Biochemist: Here are the two chains, beginning with the target, octanoyltransferase from Myxococcia, possibly just one domain of it.
Target: MTTHPLAWDNLGVVPYEEAWTKQKSLRAQRIEGKIPDTMLLLQHPPTITLGRLRGEKSLRKPIETLETEGVHVVRSDRGGDATLHAPQQLVGYLIVHLRDRKLPQFVEAIAGAFCTYFSSFGLDAYYDHKYPGVWIGNNKIVAFGFHLHQNVTMHGFACNIDTDLSLFDLIIPCGLNDKGVTSLVKETQKDIAIEDVVTPIAVSIADALGQRPHRGLTPAEGS
And this is the 87-residue minibinder we start from.
Starting binder: MKEKFENFLQDLASILAEFMRYASNPKEYGITKEELLNNFERAFEGKFEQFMFENADEIDDELEKEFEKEFKGFLEKGAEELRKKMQ

Folding the sequences together gives this model.
């Protein structure tokens, strides 16, 4: 059995466009076979990303007002609705060759890793195919948004650890009623530092993908 | 893959017929014209995103752009038909 490596690292807080540029470069290198499958774990300053179809219709305030209030707005190349990134949300960007896997099964495996991880806190989380994400009750704790090009993924997930959930009020929710957001700290009522969840989540995701985690990004991918 | 997308759009056309029934009697359901159009757009956009997600491995960048363009055209045409029905 050939176990493929999954290189990963925690980049701290990174501006959205900087991470997006890095993802494009890594995906090109991965398509060419120059680097292994790669997972970037990080956080963003307050940022709203717009999906391709709805664009600004997803916003409760004009872009100019949001920028003045310290919330950056970016038009992304991913599918799906608008989403919010902010400090204390763990973002994972996966640059992974799917090989013979399909994108839905790939996402479901990652969602399964999160469900297993949350169960260790006594939380009953689940993956919803109709309203994609990992949910606790009617509240989303992990959002997914992937893009696939030449069988290599880009983008990934956003997991609320101790995120300021009020920032989600800046976007119009995808669901009509009774759908909300939550965080690990809110659900457990425990003081959980985001730095303490990074490695367990990285290992859980690698395990769910059947891959061997390896911490560290090499200069070849960054040069 | 084009045939699968054409079948998808035909399925959406069937669902549009259901929205046209609501458009005939919007006050009876307590819904405004704007709310009906928004509900139509959100529902169909969600179905398109699901189609693209489920078939991502068979859709390259060129097909993605082509399907997005065709879907946007279909959505605008459907919205216009609903507007005409609601006068």
């Amino acid at each position: 059995m050939t176990t493929h490596p999954l290189a990963w690292d925690n980049l701290g807080v990174v501006p959205y466009e900087e991470a997006w540029t890095k993802q494009k470069s890594l995906r090109a290198q991965r398509i060419e076979g120059k680097i292994p499958d790669t997972m970037l774990l990080l956080q963003h300053p307050p940022t709203i990303t717009l999906g391709r179809l709805r664009g600004e219709k997803s916003l409760r305030k004009p872009i100019e007002t949001l920028e003045t209030e310290g919330v950056h707005v970016v038009r992304s190349d991913r599918g799906g609705d608008a989403t919010l990134h902010a400090p204390q949300q763990l973002v994972g960007y996966l640059i992974v060759h799917l090989r013979d896997r399909k994108l839905p099964q790939f996402v479901e495996a990652i969602a399964g890793a999160f469900c297993t991880y949350f169960s260790s806190f006594g939380l009953d989380a689940y993956y919803d195919h109709k309203y994609p994400g990992v949910w606790i009750g009617n509240n989303k704790i992990v959002a997914f948004g992937f893009h696939l090009h030449q069988n290599v993924t880009m983008h990934g997930f956003a997991c609320n650890i101790d995120t300021d959930l009020s920032l989600f009020d800046l976007i119009i929710p995808c669901g009509l009623n009774d759908k909300g957001v939550t965080s690990l700290v809110k659900e457990t009522q425990k003081d959980i530092a985001i730095e303490d969840v990074v490695t367990p989540i990285a290992v859980s995701i690698a395990d769910a993908l059947g891959q061997r985690p390896h911490r560290g990004l090499t200069p070849a991918e960054g040069s | 893959m084009k045939e699968k997308f054409e079948n998808f759009l035909q399925d959406l056309a069937s669902i549009l017929a259901e929205f046209m029934r609501y458009a005939s009697n919007p006050k009876e359901y307590g819904i405004t014209k704007e709310e009906l159009l928004n509900n139509f757009e959100r529902a169909f956009e969600g179905k398109f995103e699901q189609f693209m997600f489920e078939n991502a491995d068979e859709i390259d960048d060129e097909l993605e752009k082509e399907f997005e363009k065709e879907f946007k055209g279909f959505l605008e045409k459907g919205a216009e038909e609903l507007r005409k029905k609601m006068q």
Where does it sit?

Structural biologist: Helix 2, helix 3 and the loop between them face the target. On the target side there is a greasy patch (L53, L103, P104, V107), a basic group (R52, R54, R101, K102), histidines H147 and H149, and a loop running from I172 to N177. Binder F53 sits against L103, P104 and V107, while binder E45, E64 and E68 form salt bridges with target arginines. Everything here, structures and outcomes alike, is computed; nothing has been measured.

Biochemist: Take helix 3 first. Would D61->K with E64->D strengthen how the binder grips the target?

Structural biologist: No, the pair is predicted to weaken the grip, so the parent stays. In the parent, D61 hydrogen-bonds to H149, and E64 pairs with R52 and hydrogen-bonds to H147. The variant's interface can't be modelled with confidence, so its new contacts are unknown. Perhaps a positive lysine is a poor stand-in for an acid beside R52 and the histidines, but the two mutations aren't separated.

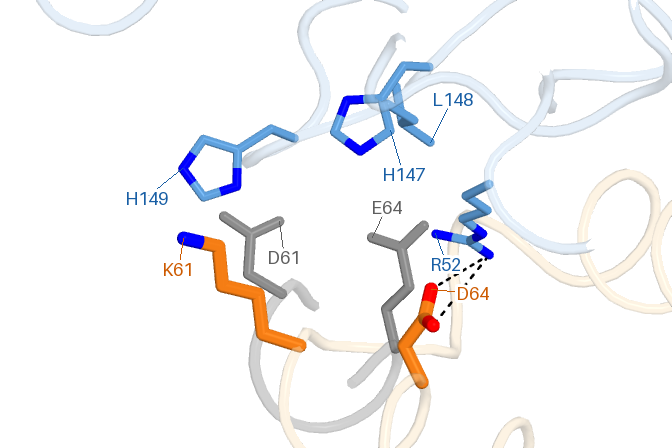
Close-up of D61->K and E64->D near target R52, H147, L148 and H149, with the old side chains gray, the new ones orange and the target's residues blue. Each close-up shows one of several predicted models, with close polar atoms joined by dashes; a bond that most other predictions lack is treated as absent in the text.

Biochemist: Would swapping the parent for the variant with E64->D and K72->R, both on helix 3, improve our hit?

Structural biologist: No, it's a lateral change by prediction, and the parent stays. D64 keeps the salt bridge with R52 but loses the hydrogen bond to H147. R72 still rests on L53, as K72 did, and adds a hydrogen bond to the backbone of R52. One small loss and one small gain may cancel. Since E64->D is tolerated in this pairing, D61->K looks the likelier culprit in the previous variant.

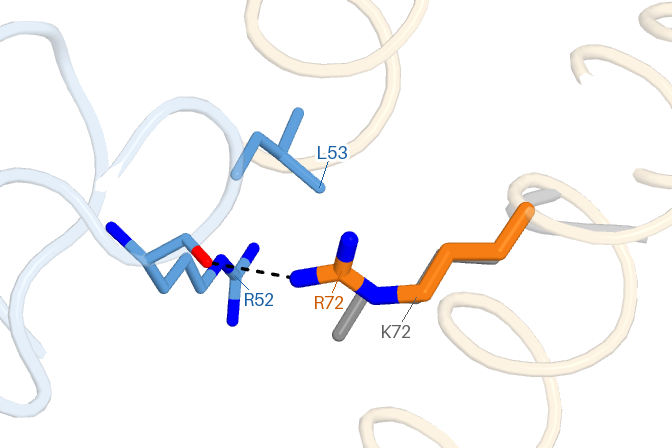
Close-up of K72->R beside target R52 and L53.

Biochemist: What does F53->Y, near the end of helix 2, do to binding when paired with E64->Q?

Structural biologist: It weakens predicted binding by a large margin, so neither mutation is kept. F53 fills the patch made by L103, P104 and V107, and E64 holds R52 and H147. No reliable interface can be modelled for the variant. Tyrosine brings a polar hydroxyl to a greasy patch, and glutamine gives up the charge that pairs with R52; either could hurt, and this variant can't say which.

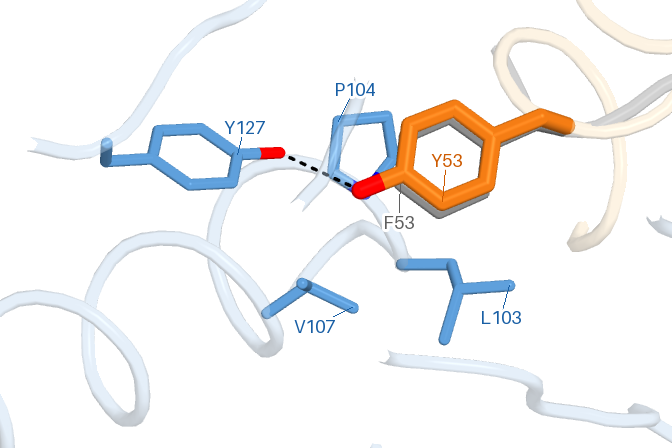
Close-up of F53->Y near target L103, P104, V107 and Y127.

Biochemist: What verdict would you give D57->N, alone, in the loop between the helices?

Structural biologist: Favourable; predicted binding goes up, and N57 joins the parent. D57 makes a salt bridge with K102. N57 gives that up but stays against K102, reaches L148, and hydrogen-bonds to the backbone of R101 and L103. Neighbouring A56 loses its touch on L148. The likely reason is that the neutral amide's two backbone hydrogen bonds more than repay one salt bridge.

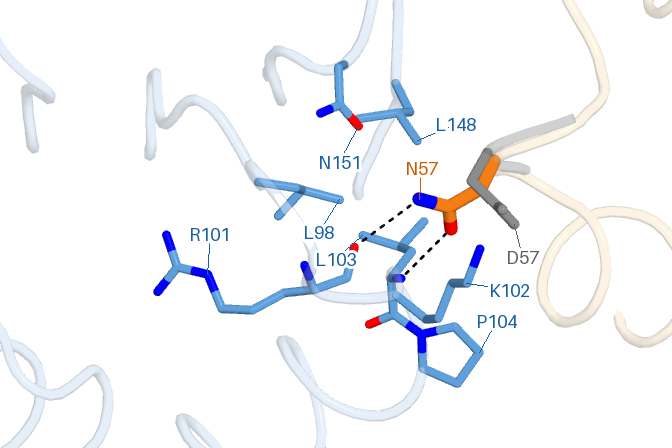
Close-up of D57->N among target L98, R101, K102, L103, P104, L148 and N151.

Biochemist: With N57 in the parent, would E54->I on helix 2 strengthen how the binder grips the target?

Structural biologist: No, it's expected to weaken the grip, and E54 stays. The contacts don't explain why: E54 only grazes P104, and so does I54. All that clearly changes is that a charged side chain becomes a greasy one at a spot with little target surface to cover it.

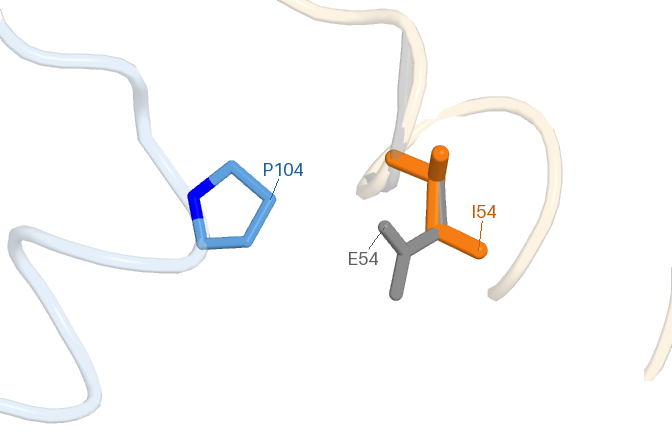
Close-up of E54->I beside target P104.

Biochemist: Would swapping the parent for the variant with F53->L and E64->Q improve our hit?

Structural biologist: No, it's a severe setback in the predictions, and the parent is unchanged. F53 lies on L103, P104 and V107, and E64 pairs with R52 and bonds to H147; the variant again has no trustworthy modelled interface. Leucine is greasy but smaller than phenylalanine and not aromatic, so it may fill the patch less well. E64->Q is here too, though, so the blame stays shared.

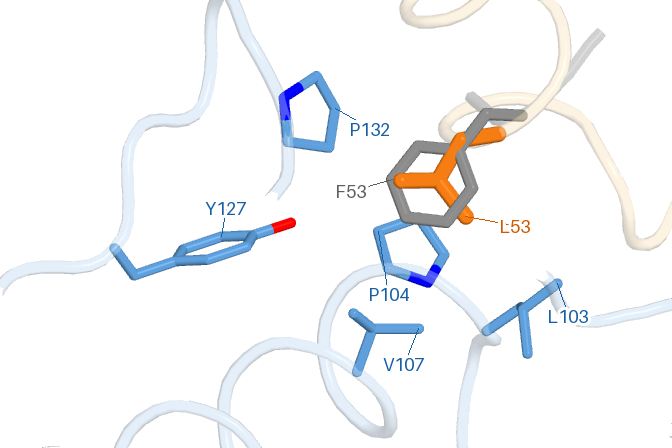
Close-up of F53->L near target L103, P104, V107, Y127 and P132.

Biochemist: What does Q50->L on helix 2 do to binding, combined with N57->D, which restores the original loop residue?

Structural biologist: It weakens predicted binding, so Q50 and N57 both stay. L50 gains contact with P132, where Q50 had only brushed H129. D57 keeps its place against K102 but loses the backbone hydrogen bonds to R101 and L103, along with the contact to L148. That loss is the likelier cause, since it mirrors the gain seen when N57 came in, but the variant doesn't isolate it.

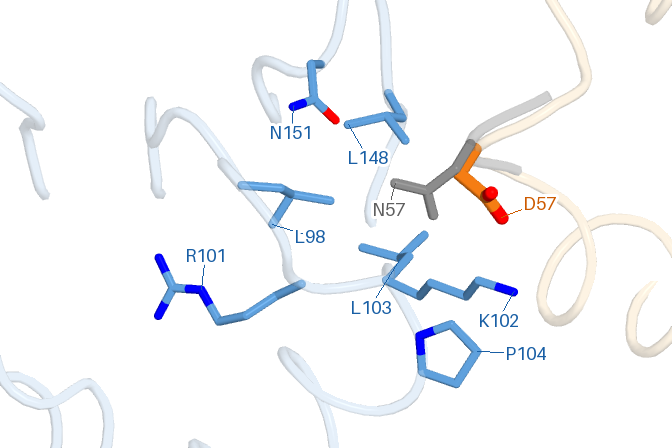
Close-up of N57->D among target L98, R101, K102, L103, P104, L148 and N151.

Biochemist: What verdict would you give E54->D, alone on helix 2?

Structural biologist: Neutral; predicted binding is flat, and the parent keeps E54. D54 forms a hydrogen bond to H129 that E54 lacks, and nearby Q50 picks one up as well. Those extra polar contacts bring no visible benefit. Aspartate keeps the negative charge, which may be why it is tolerated better than isoleucine.

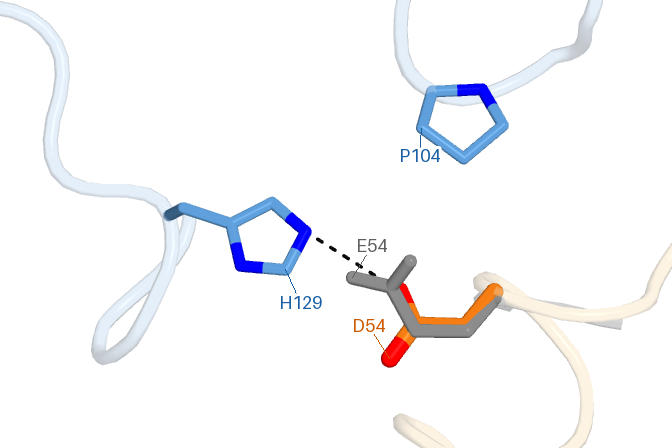
Close-up of E54->D near target P104 and H129.

Biochemist: Would E35->D, early in helix 2, together with K72->R on helix 3, strengthen how the binder grips the target?

Structural biologist: No, the pair is predicted to weaken the grip, and the parent stands. The contacts don't say why. Residue 35 has no lasting contact with the target before or after. K72 already bonds to the backbone of R52 and rests on L53 in this parent, and R72 does the same. Binder N39 even gains contact with L176.

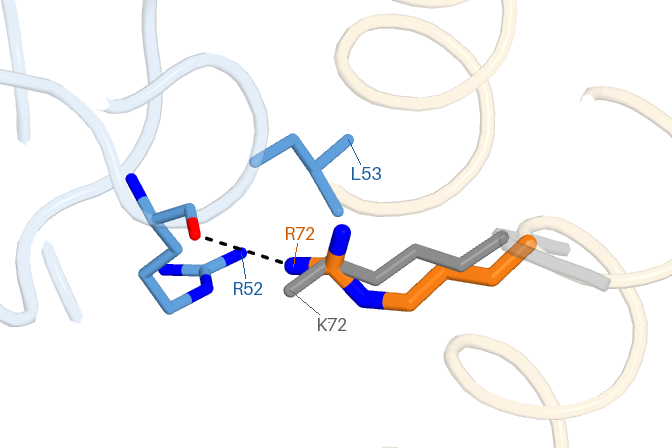
Close-up of K72->R beside target R52 and L53.

Biochemist: Would swapping the parent for the variant with F53->Q and D61->E improve our hit?

Structural biologist: No, it's a large predicted setback, so F53 and D61 remain. F53 covers L103, P104 and V107, and D61 hydrogen-bonds to H149; the variant's own contacts can't be modelled reliably. Putting a polar amide against a greasy patch is a plausible reason. D61->E keeps the charge but lengthens the side chain, and its share is unknown.

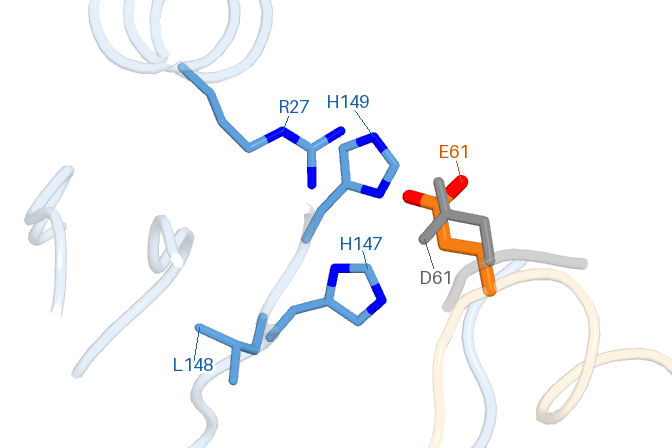
Close-up of D61->E near target R27, H147, L148 and H149.

Biochemist: What does R42->K on helix 2 do to binding, alongside E68->Y on helix 3?

Structural biologist: Nothing notable; predicted binding holds steady, and neither mutation is adopted. R42 hydrogen-bonds to N177, whereas K42 makes a salt bridge with D81 and touches C174. Y68 trades E68's salt bridge with R52 for contact with R52 and L53. Binder E41 also gains a salt bridge with R54. Both sites seem to exchange one reasonable set of contacts for another.

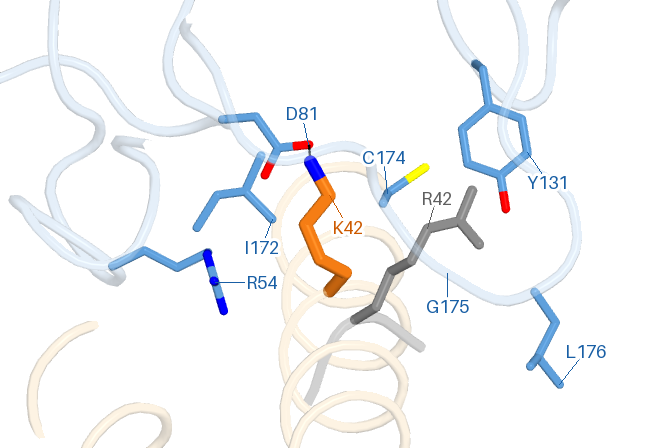
Close-up of R42->K among target R54, D81, Y131, I172, C174, G175 and L176.

Biochemist: What verdict would you give G46->H with E49->M, one turn apart on helix 2?

Structural biologist: Favourable; predicted binding goes up, and H46 and M49 both enter the parent. G46 has no lasting contact, while H46 touches Y131 and G175 and hydrogen-bonds to the backbone of K130. E49 lies against G79 and G80 with a hydrogen bond to the backbone of G80; M49 instead covers G80, D81 and C174. R42 also gains a hydrogen bond to the backbone of G175. An uncharged side chain may suit the area beside acidic D81 better than glutamate, but the credit belongs to the pair.

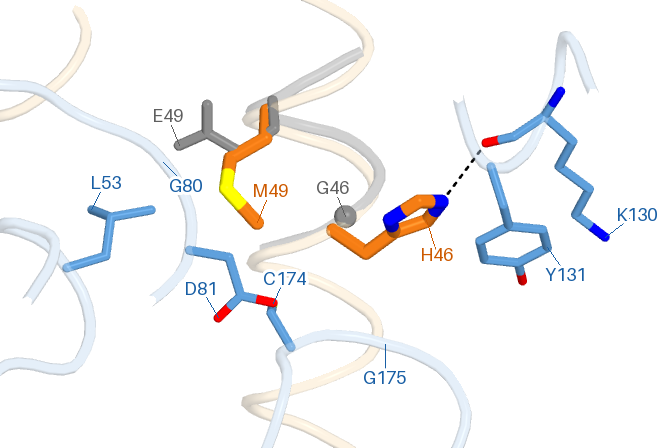
Close-up of G46->H and E49->M near target L53, G80, D81, K130, Y131, C174 and G175.

Biochemist: Would N38->G, alone on helix 2, strengthen how the binder grips the target?

Structural biologist: No, binding is predicted to stay roughly where it was, and N38 remains. N38 only skims R54, and G38, having no side chain, loses even that. R42 also drops its hydrogen bonds to the backbone of P173 and G175, so a flat result is a little surprising, and the contacts don't account for it.

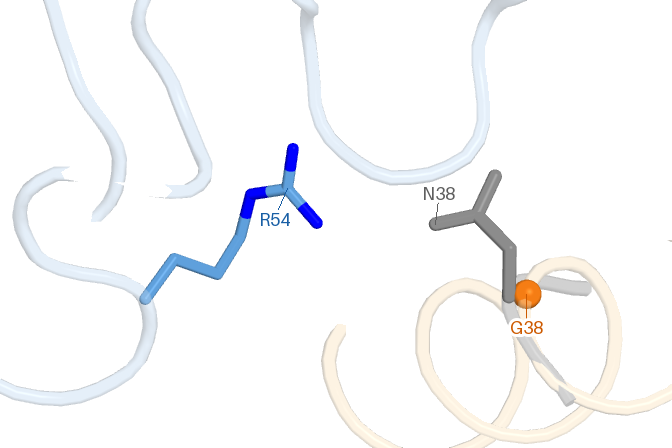
Close-up of N38->G near target R54.

Biochemist: Would swapping the parent for the variant with R42->Q and E54->W, both on helix 2, improve our hit?

Structural biologist: No, it's a predicted setback, and the parent holds. R42 hydrogen-bonds to the backbone of P173 and G175, despite sitting near the like-charged R54. Q42 keeps only the P173 bond and touches C174. W54 does cover P104 and H129, but H46 loses G175 and F48 loses L53. The shorter glutamine may simply reach less of the loop, though the tryptophan could be at fault too.

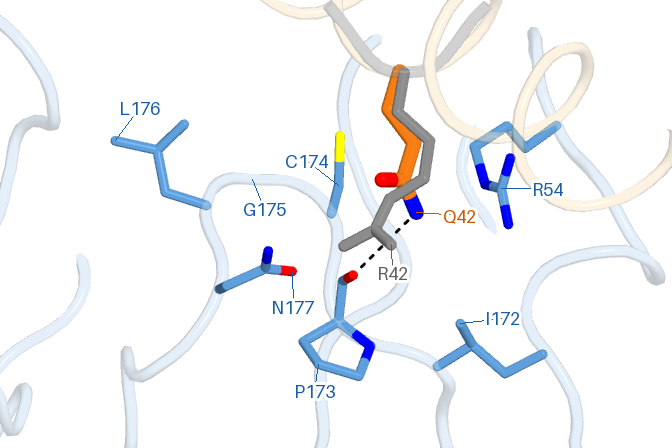
Close-up of R42->Q among target R54, I172, P173, C174, G175, L176 and N177.

Biochemist: What does F53->V do to binding, together with N39->T, also on helix 2?

Structural biologist: It weakens predicted binding by a wide margin, so both are dropped. In this parent F53 touches L103, P104, V107 and P132, while N39 has no lasting contact. The variant gives no dependable interface model. Valine is greasy but much smaller than phenylalanine, so it probably leaves the patch underfilled. N39->T can't be strictly excluded.

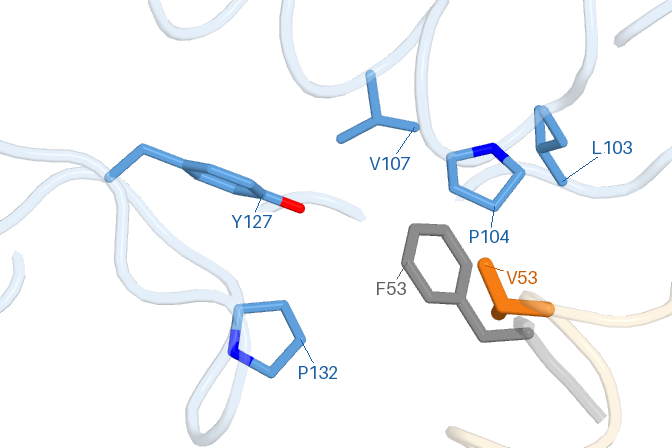
Close-up of F53->V near target L103, P104, V107, Y127 and P132.

Biochemist: What verdict would you give Q50->L on helix 2 with K65->R on helix 3?

Structural biologist: Favourable; predicted binding goes up, and L50 and R65 are both carried forward. Q50 only grazes H129 and K130, while L50 settles against K130 and P132. K65 has no lasting contact; R65 comes close to R52, a like charge that shouldn't help by itself. M49 gains L53, and E64 loses its bond to H147. Greasy leucine against P132 is the more plausible source of the gain, but the pair was tried only as a pair.

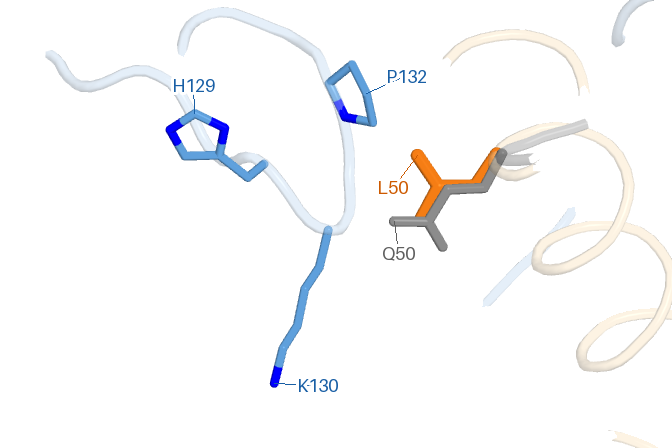
Close-up of Q50->L near target H129, K130 and P132.

Biochemist: So which design ends up best?

Structural biologist: That last variant, which carries G46->H, E49->M, Q50->L, D57->N and K65->R. It is predicted to bind far better than the start, with a confidently modelled interface.
Final binder: MKEKFENFLQDLASILAEFMRYASNPKEYGITKEELLNNFERAFEHKFMLFMFENANEIDDELEREFEKEFKGFLEKGAEELRKKMQ

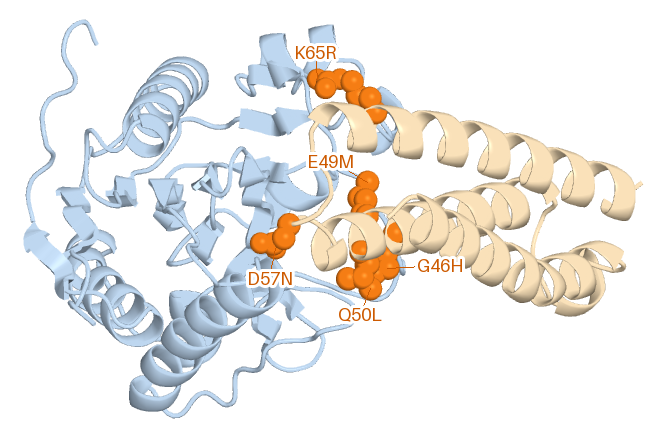
The whole final complex, target pale blue and binder pale orange, with the side chains that differ from the start as orange spheres.

Biochemist: What, then, does this target want from a binder?

Structural biologist: The predictions favor a large, greasy aromatic at position 53, against L103, P104, V107 and P132. Y, L, Q and V all came with large losses there, though always beside a second mutation. In the loop, they favor N57, whose side chain bonds to the backbone of R101 and L103.

Along helix 2, they favor H46 and M49 as a pair, facing K130, Y131, C174 and the D81 region, and L50 against P132, tested favourably only with R65. A long, basic residue suits position 42, by the loop from I172 to N177: lysine held level beside E68->Y, while glutamine lost ground beside E54->W.

Acids suit the side facing R52 and R54. E45, E64 and E68 all form salt bridges there in the final model, although E64->D and E68->Y each sat in a flat variant. D61 is best left alone, as both replacements came with losses, neither tested singly.

What to avoid is shrinking or adding polarity at 53, putting a positive charge at 61, and placing greasy bulk at 54, where isoleucine alone did worse. And extra contacts aren't a guarantee: E54->D gained hydrogen bonds and its predicted binding didn't move.